Q: How does a nanobody grip a patch crowded with aspartate and glutamate, whose charges are costly to pull out of water? That is the problem posed by this DUF4825 domain-containing protein from Bacillaceae.

Target: MLILTLMVLLTGCAANPEKEADITSIEDVSVNTLKENSGTYVGDNSKVQAILQELPGGETIKEIDLSGEMVRVTYGYEKEGKLSESDLNEYWFDGTNVNRKNFYYNAIYLTLLVPNAKEYHFTVDESMVSVSRDKMVAGLSKEFSDFPKGDEIWDRKTVSTFIEEHEGKLTEMATKYQTFFE

Starting nanobody: QVQLQESGGGLVQAGGSLRLSCTTSGFSLTKGAISWFRQAPGEEREFVGAIRLSSDSTDYADSVKGRFTISRDNAKNTFYLQMNSLKTEDTAVYYCAKVEFSHGARRVRFLKYWGQGTQVTVSS

Predicted starting complex, target first:
Amino acid sequence: MLILTLMVLLTGCAANPEKEADITSIEDVSVNTLKENSGTYVGDNSKVQAILQELPGGETIKEIDLSGEMVRVTYGYEKEGKLSESDLNEYWFDGTNVNRKNFYYNAIYLTLLVPNAKEYHFTVDESMVSVSRDKMVAGLSKEFSDFPKGDEIWDRKTVSTFIEEHEGKLTEMATKYQTFFE
Amino acid sequence: QVQLQESGGGLVQAGGSLRLSCTTSGFSLTKGAISWFRQAPGEEREFVGAIRLSSDSTDYADSVKGRFTISRDNAKNTFYLQMNSLKTEDTAVYYCAKVEFSHGARRVRFLKYWGQGTQVTVSS
Repeated sequence: MLILTLMVLLTGCAANPEKEADITSIEDVSVNTLKENSGTYVGDNSKVQAILQELPGGETIKEIDLSGEMVRVTYGYEKEGKLSESDLNEYWFDGTNVNRKNFYYNAIYLTLLVPNAKEYHFTVDESMVSVSRDKMVAGLSKEFSDFPKGDEIWDRKTVSTFIEEHEGKLTEMATKYQTFFE
Repeated sequence: QVQLQESGGGLVQAGGSLRLSCTTSGFSLTKGAISWFRQAPGEEREFVGAIRLSSDSTDYADSVKGRFTISRDNAKNTFYLQMNSLKTEDTAVYYCAKVEFSHGARRVRFLKYWGQGTQVTVSS
């Protein structure tokens, strides 16, 4: 009795000793899952949160603020989260500007999936990008003659097909964000 | 406990083939990557290839592309490095390692868990 109670309590109640260190990179994103979220309103907190959690760095989200039809995301270390501070820092600050590549990748997909969001603001530590939907649409429309126009951006089949056909180029635009959006 | 163990190394003639195994335990096989590196005597560890655990997509160093193939057997928690058309410059100790994020798979400093290595020697 005493030994079993002691072992079960100590073993079963231990905080998860392994912090979940695995973090989604751009190359790991499930575009098939993402495209199912087209036609999302920025006011739909649970859907916008689900989109952000599937995007690069989603496991490191610390705060989301959707007020004012803006998508404001702060990535960072949370003491009660599954990630260590060093894992987060190694992920975001790898020496290749993955932070800004992720921010523009995320802005691209928010532009396609959340059509009434007006602005995107992403922060991790000292790194920040703020970009308007209009700027993202301008860059995307320049590269894609079939970019969904007007009410077409709300048509789930149209957006899903666009994403399927252009996944590779959309990724390229994020990794070369200076060329396409700056 | 995260563990990786390589096996399958040995002596092979140039032009031959060899398959290495990396048996894993103690971590999720759904995110991050398993990478293969090699180290020749007096050299630094060199990236060989990686498989992304979320998708099974693979990435290879230019020096081995088209000759080496990475695959996995989830039932056995094992990853394979198939090496074909081997050259004497492929002689090295081969390591498998785990990285928590796929964009770190090419860089030694981001690989936290390593196997002990297995020797591959390619004779001319």

A: It begins mainly with CDR3. Binder E100, S102 and H103 hydrogen-bond along the target loop at I23 and S25, while binder K31, K98 and K112 pair with acidic side chains. Numbering runs sequentially along each chain, without an antibody scheme. All structures and binding effects here come from computation rather than measurement.

Q: For binding to the target, is the K31S plus H103I variant an upgrade or a downgrade?

A: A large predicted downgrade. Binder K31 forms a salt bridge with target E59, and H103 hydrogen-bonds to target S25 and the Y91 backbone. The variant has no reliable bound model, and neither mutation can be blamed alone.

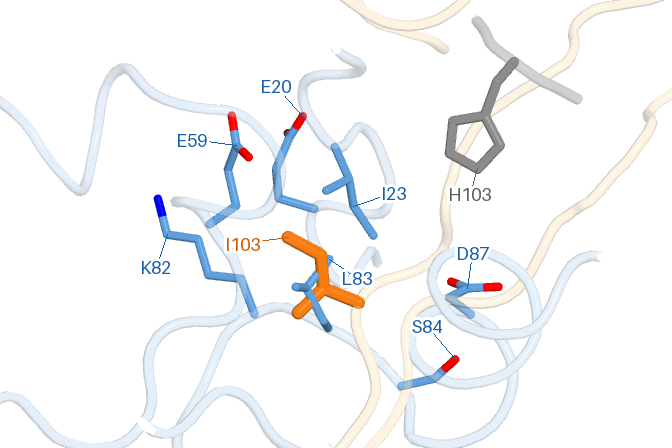
H103I overlaid on the parent pose, with target E20, I23, E59 and D87; the old side chain is gray, the new one orange and target residues blue. In every panel, a dashed line is a polar contact in that particular model; the text follows the consensus of the predictions, so the two can differ.

Q: If E100L and H103L were made, would binding suffer?

A: Yes, predicted binding suffers badly, and the binder's placement becomes uncertain. In the parent sequence, E100 rests against target A21, and H103 against Y91, D94 and V98. Leucine offers bulk but no side-chain hydrogen bonds, which may matter at 103.

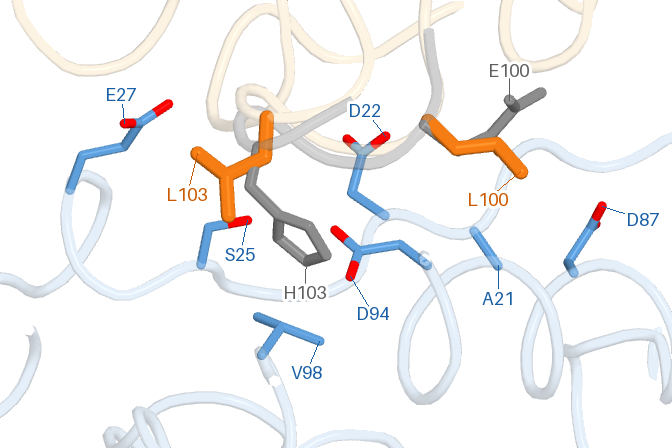
E100L and H103L with target A21, D22, S25, D94 and V98.

Q: Does R52Y with K98R make the nanobody bind better?

A: No, it is predicted to bind far worse. Binder R52 lies against target E27, and K98 pairs with target D22. Tyrosine removes a positive charge, while arginine keeps one in a bulkier form. Without a dependable pose, the cause stays open.

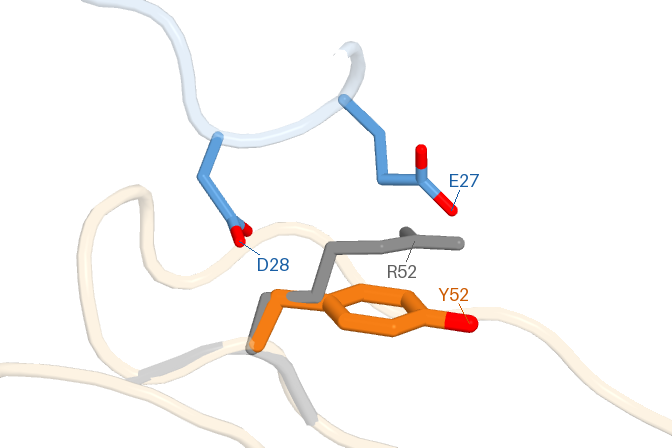
R52Y overlaid on the parent pose beside target E27 and D28.

Q: Is E100H an upgrade or a downgrade?

A: A large upgrade in predicted binding. The backbone hydrogen bond to target I23 stays, and histidine trades packing on A21 for hydrogen bonds to target E20 and D22. Removing a negative charge among these acids probably relieves repulsion. E100H joins the parent sequence.

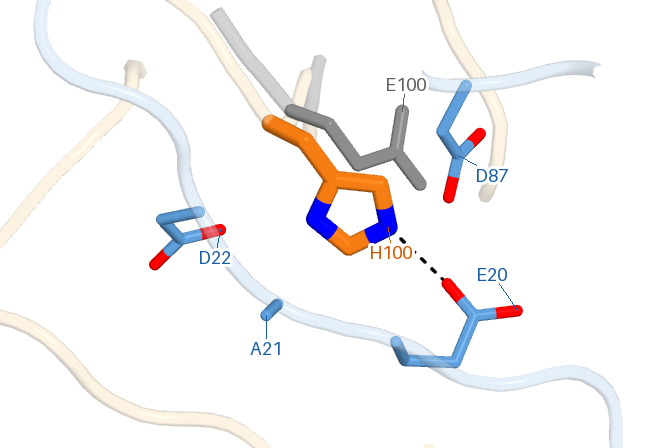
E100H with target E20, A21, D22 and D87.

Q: Would binding suffer with G32E, in CDR1?

A: Yes, it is expected to suffer greatly. The glycine only grazes target D22, and the variant cannot be placed with confidence. Glutamate plausibly brings both crowding and like charge to that spot.

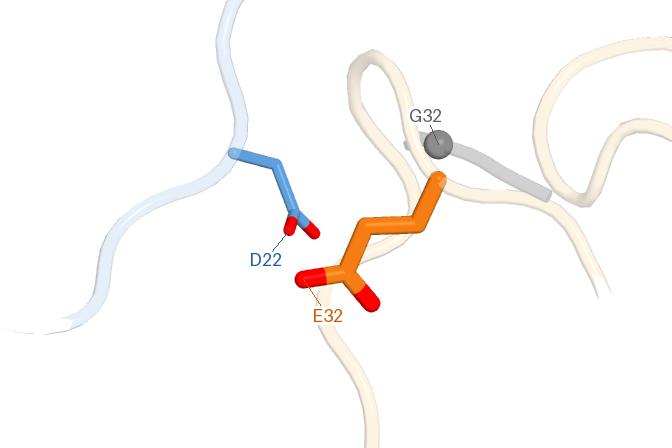
G32E overlaid on the parent pose beside target D22.

Q: Does S54A, in CDR2, improve binding?

A: Yes, computed binding goes up. Serine hydrogen-bonds to target D28 and sits against it, whereas alanine keeps only the packing. The contacts don't explain the gain, though an exposed hydrogen bond often earns little against water. S54A is carried forward with E100H.

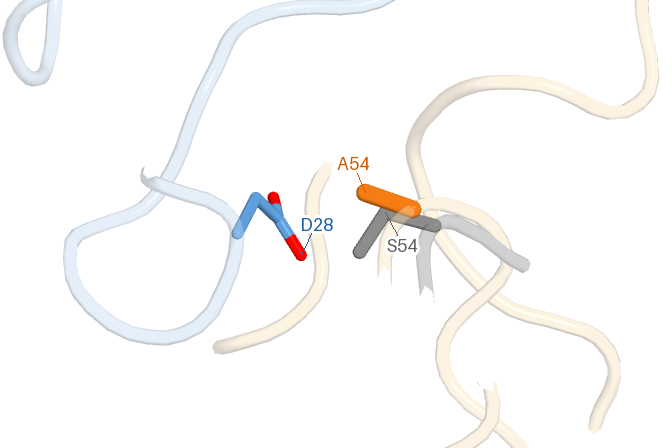
S54A beside target D28.

Q: Is H100L with H103I an upgrade or a downgrade?

A: A steep predicted downgrade, with no trustworthy pose. The two binder histidines hydrogen-bond to target D22 and S25 respectively. Aliphatic side chains cannot do that, but their separate costs are unknown.

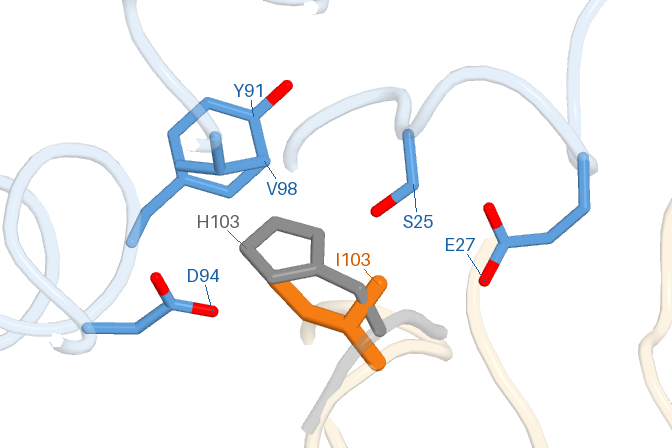
H103I with target S25, E27, Y91, D94 and V98.

Q: If H100F were made, would binding suffer?

A: No, it is predicted to hold steady. Phenylalanine loses the hydrogen bond to target D22 but lies against E20, A21 and D22 and keeps the backbone bond to I23. Binder K31 also gains a hydrogen bond to target T24. This suggests that an uncharged ring serves here, with or without a polar group. The parent sequence keeps H100.

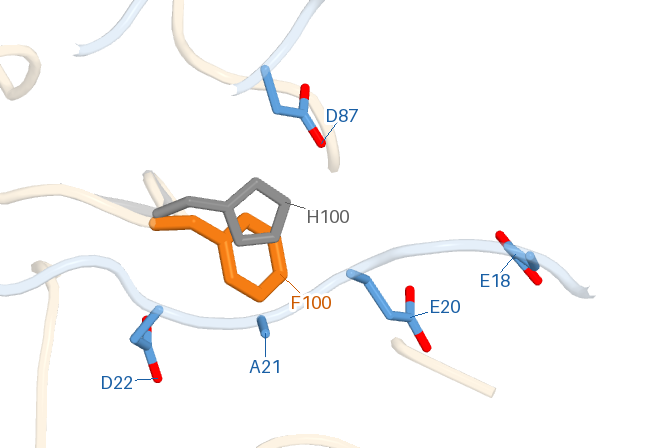
H100F with target E18, E20, A21 and D22.

Q: Does F101I make the nanobody bind better?

A: No, modelled binding is far worse. Binder F101 rests on the target helix at E90 and Y91. Isoleucine touches I23 and Y91 instead, and the pose shifts. Binder F110 loses target D94, and K112 loses its salt bridge to E90. New contacts, including a bridge from binder R52 to target E27, do not compensate. The flat ring may set how CDR3 sits on the helix.

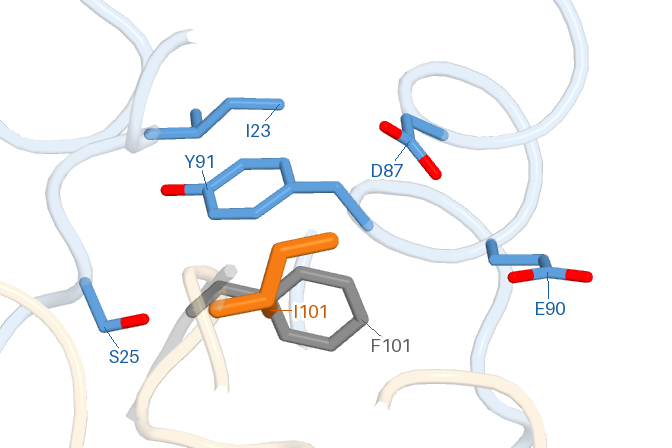
F101I with target I23, E90 and Y91.

Q: Is F101L plus H103G an upgrade or a downgrade?

A: A large computed downgrade, leaving no convincing bound arrangement. Both original rings contact target Y91. Leucine changes the shape of one contact and glycine removes the other side chain, so either or both could be responsible.

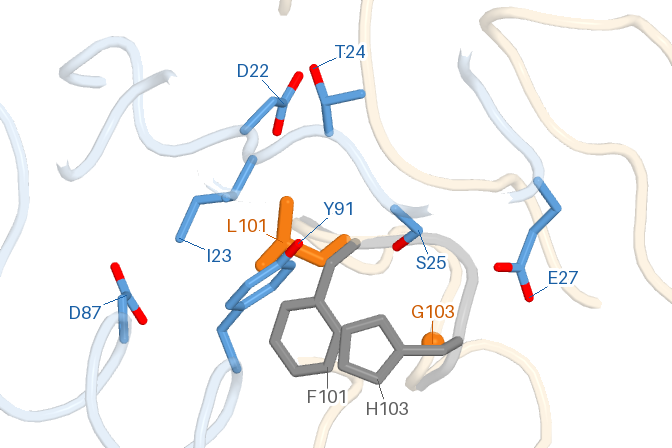
F101L and H103G overlaid on the parent pose, with target I23, S25 and Y91.

Q: Would binding suffer with R109K, in CDR3?

A: No, it is expected to hold steady. Both side chains are positive and only brush target E90, so little changes. The parent sequence keeps R109.

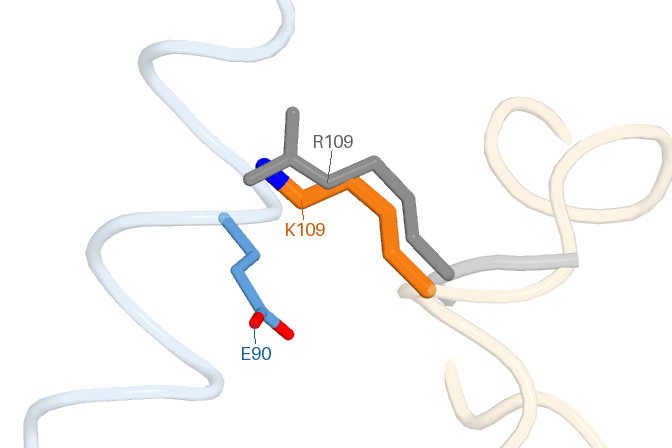
R109K beside target E90.

Q: Does K31H improve binding?

A: No, predicted binding is worse. Histidine touches target D22, T24 and D28 but gives up the salt bridge to E59, and binder H103 loses its packing against target S25. Lysine's reach and charge seem worth more than the added packing.

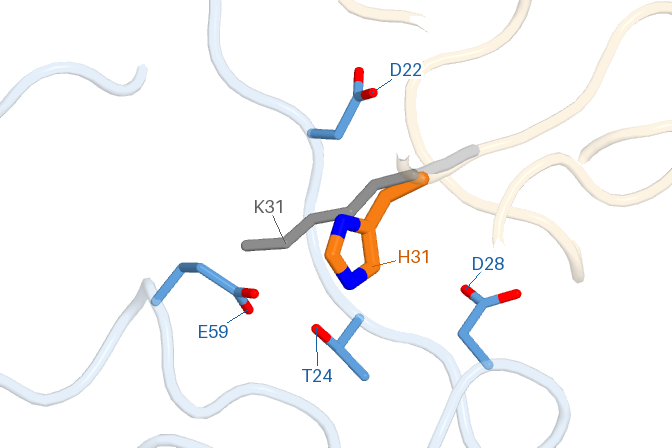
K31H with target D22, T24, D28 and E59.

Q: Is K112N, in CDR3, an upgrade or a downgrade?

A: Neither; the prediction is a sideways move. In the parent sequence, lysine bridges to target D87 and E90. Asparagine replaces that with a hydrogen bond to D87, which apparently suffices. K112 stays.

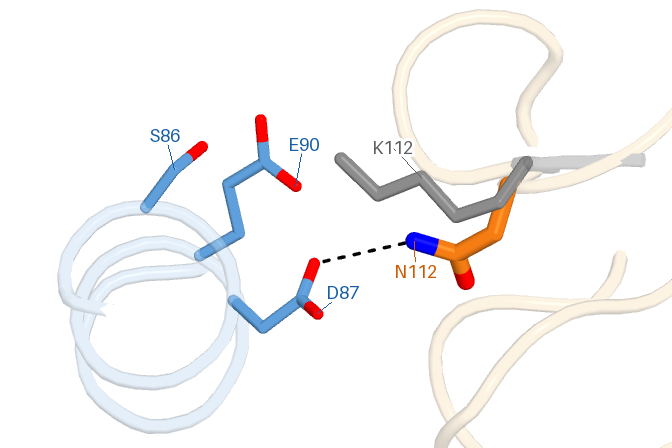
K112N with target S86, D87 and E90.

Q: If K112Y were made, would binding suffer?

A: Yes, modelled binding falls sharply, and no reliable pose emerges. Since asparagine is tolerated, losing the bridges to target D87 and E90 is unlikely to be the whole reason. The ring may be too bulky beside this helix.

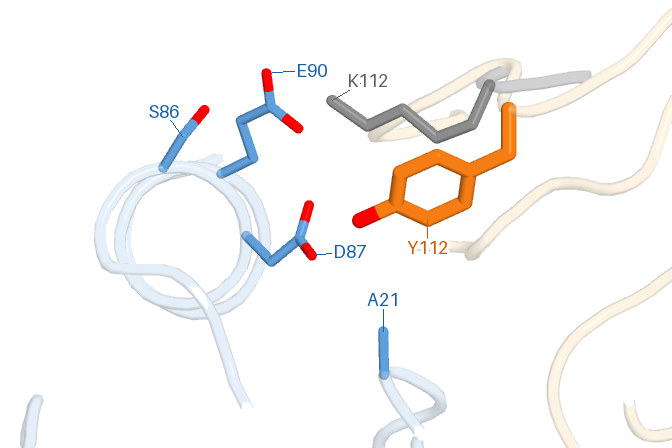
K112Y overlaid on the parent pose, with target S86, D87 and E90.

Q: Does S55K with R109E make the nanobody bind better?

A: Yes, predicted binding goes up. In CDR2, S55 hardly reaches target E27, while lysine hydrogen-bonds to the target's V29 backbone and forms a salt bridge with E167. Binder residue 109 only skims target E90 before and after. Binder F101 also gains packing on target I23, and H103 a backbone hydrogen bond with E27. The lysine looks the likelier contributor, but no variant isolates it. Both mutations are kept.

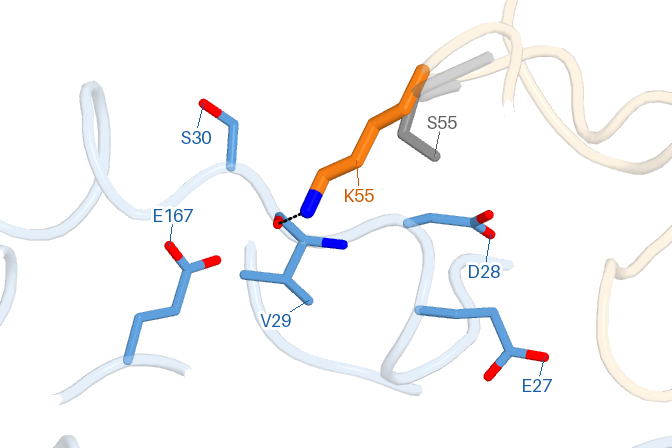
S55K with target E27, V29 and E167.

Q: Which sequence comes out best overall?

A: The one carrying S54A, S55K, E100H and R109E. It is predicted to bind far better than the start, with a confidently modelled interface.

Best design: QVQLQESGGGLVQAGGSLRLSCTTSGFSLTKGAISWFRQAPGEEREFVGAIRLAKDSTDYADSVKGRFTISRDNAKNTFYLQMNSLKTEDTAVYYCAKVHFSHGARRVEFLKYWGQGTQVTVSS

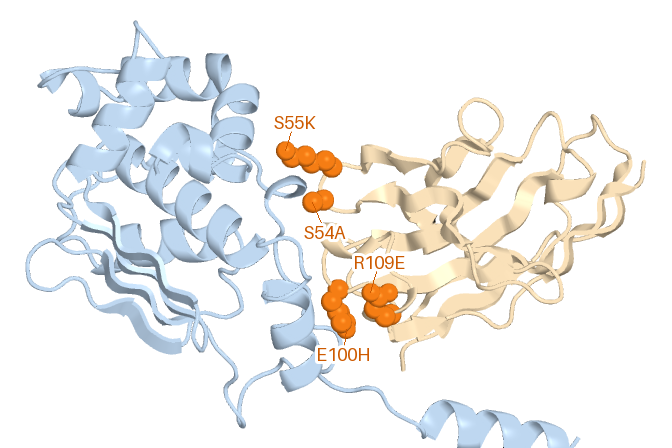
The whole complex, with the target pale blue, the binder pale orange and the side chains changed by S54A, S55K, E100H and R109E as orange spheres.

Q: What does this target want from a binder?

A: The predictions favor a CDR3 that follows the target's I23 to S25 loop with backbone hydrogen bonds and sets rings against the helix around Y91. That means histidine or phenylalanine at binder position 100, phenylalanine at 101 and probably histidine at 103, though that residue is only ever changed alongside another.

Around this core, they favor lysines that reach particular acids: binder K31 to target E59 and, less certainly, K98 to D22 and K55 to E167. Binder position 112 accepts lysine or asparagine, and 54 does better with alanine than serine.

They disfavor glutamate near target D22, at binder positions 32 or 100, along with histidine at 31, isoleucine at 101 and tyrosine at 112. Where a charge sits appears to matter, since the best design carries a glutamate at 109, on the fringe of the interface.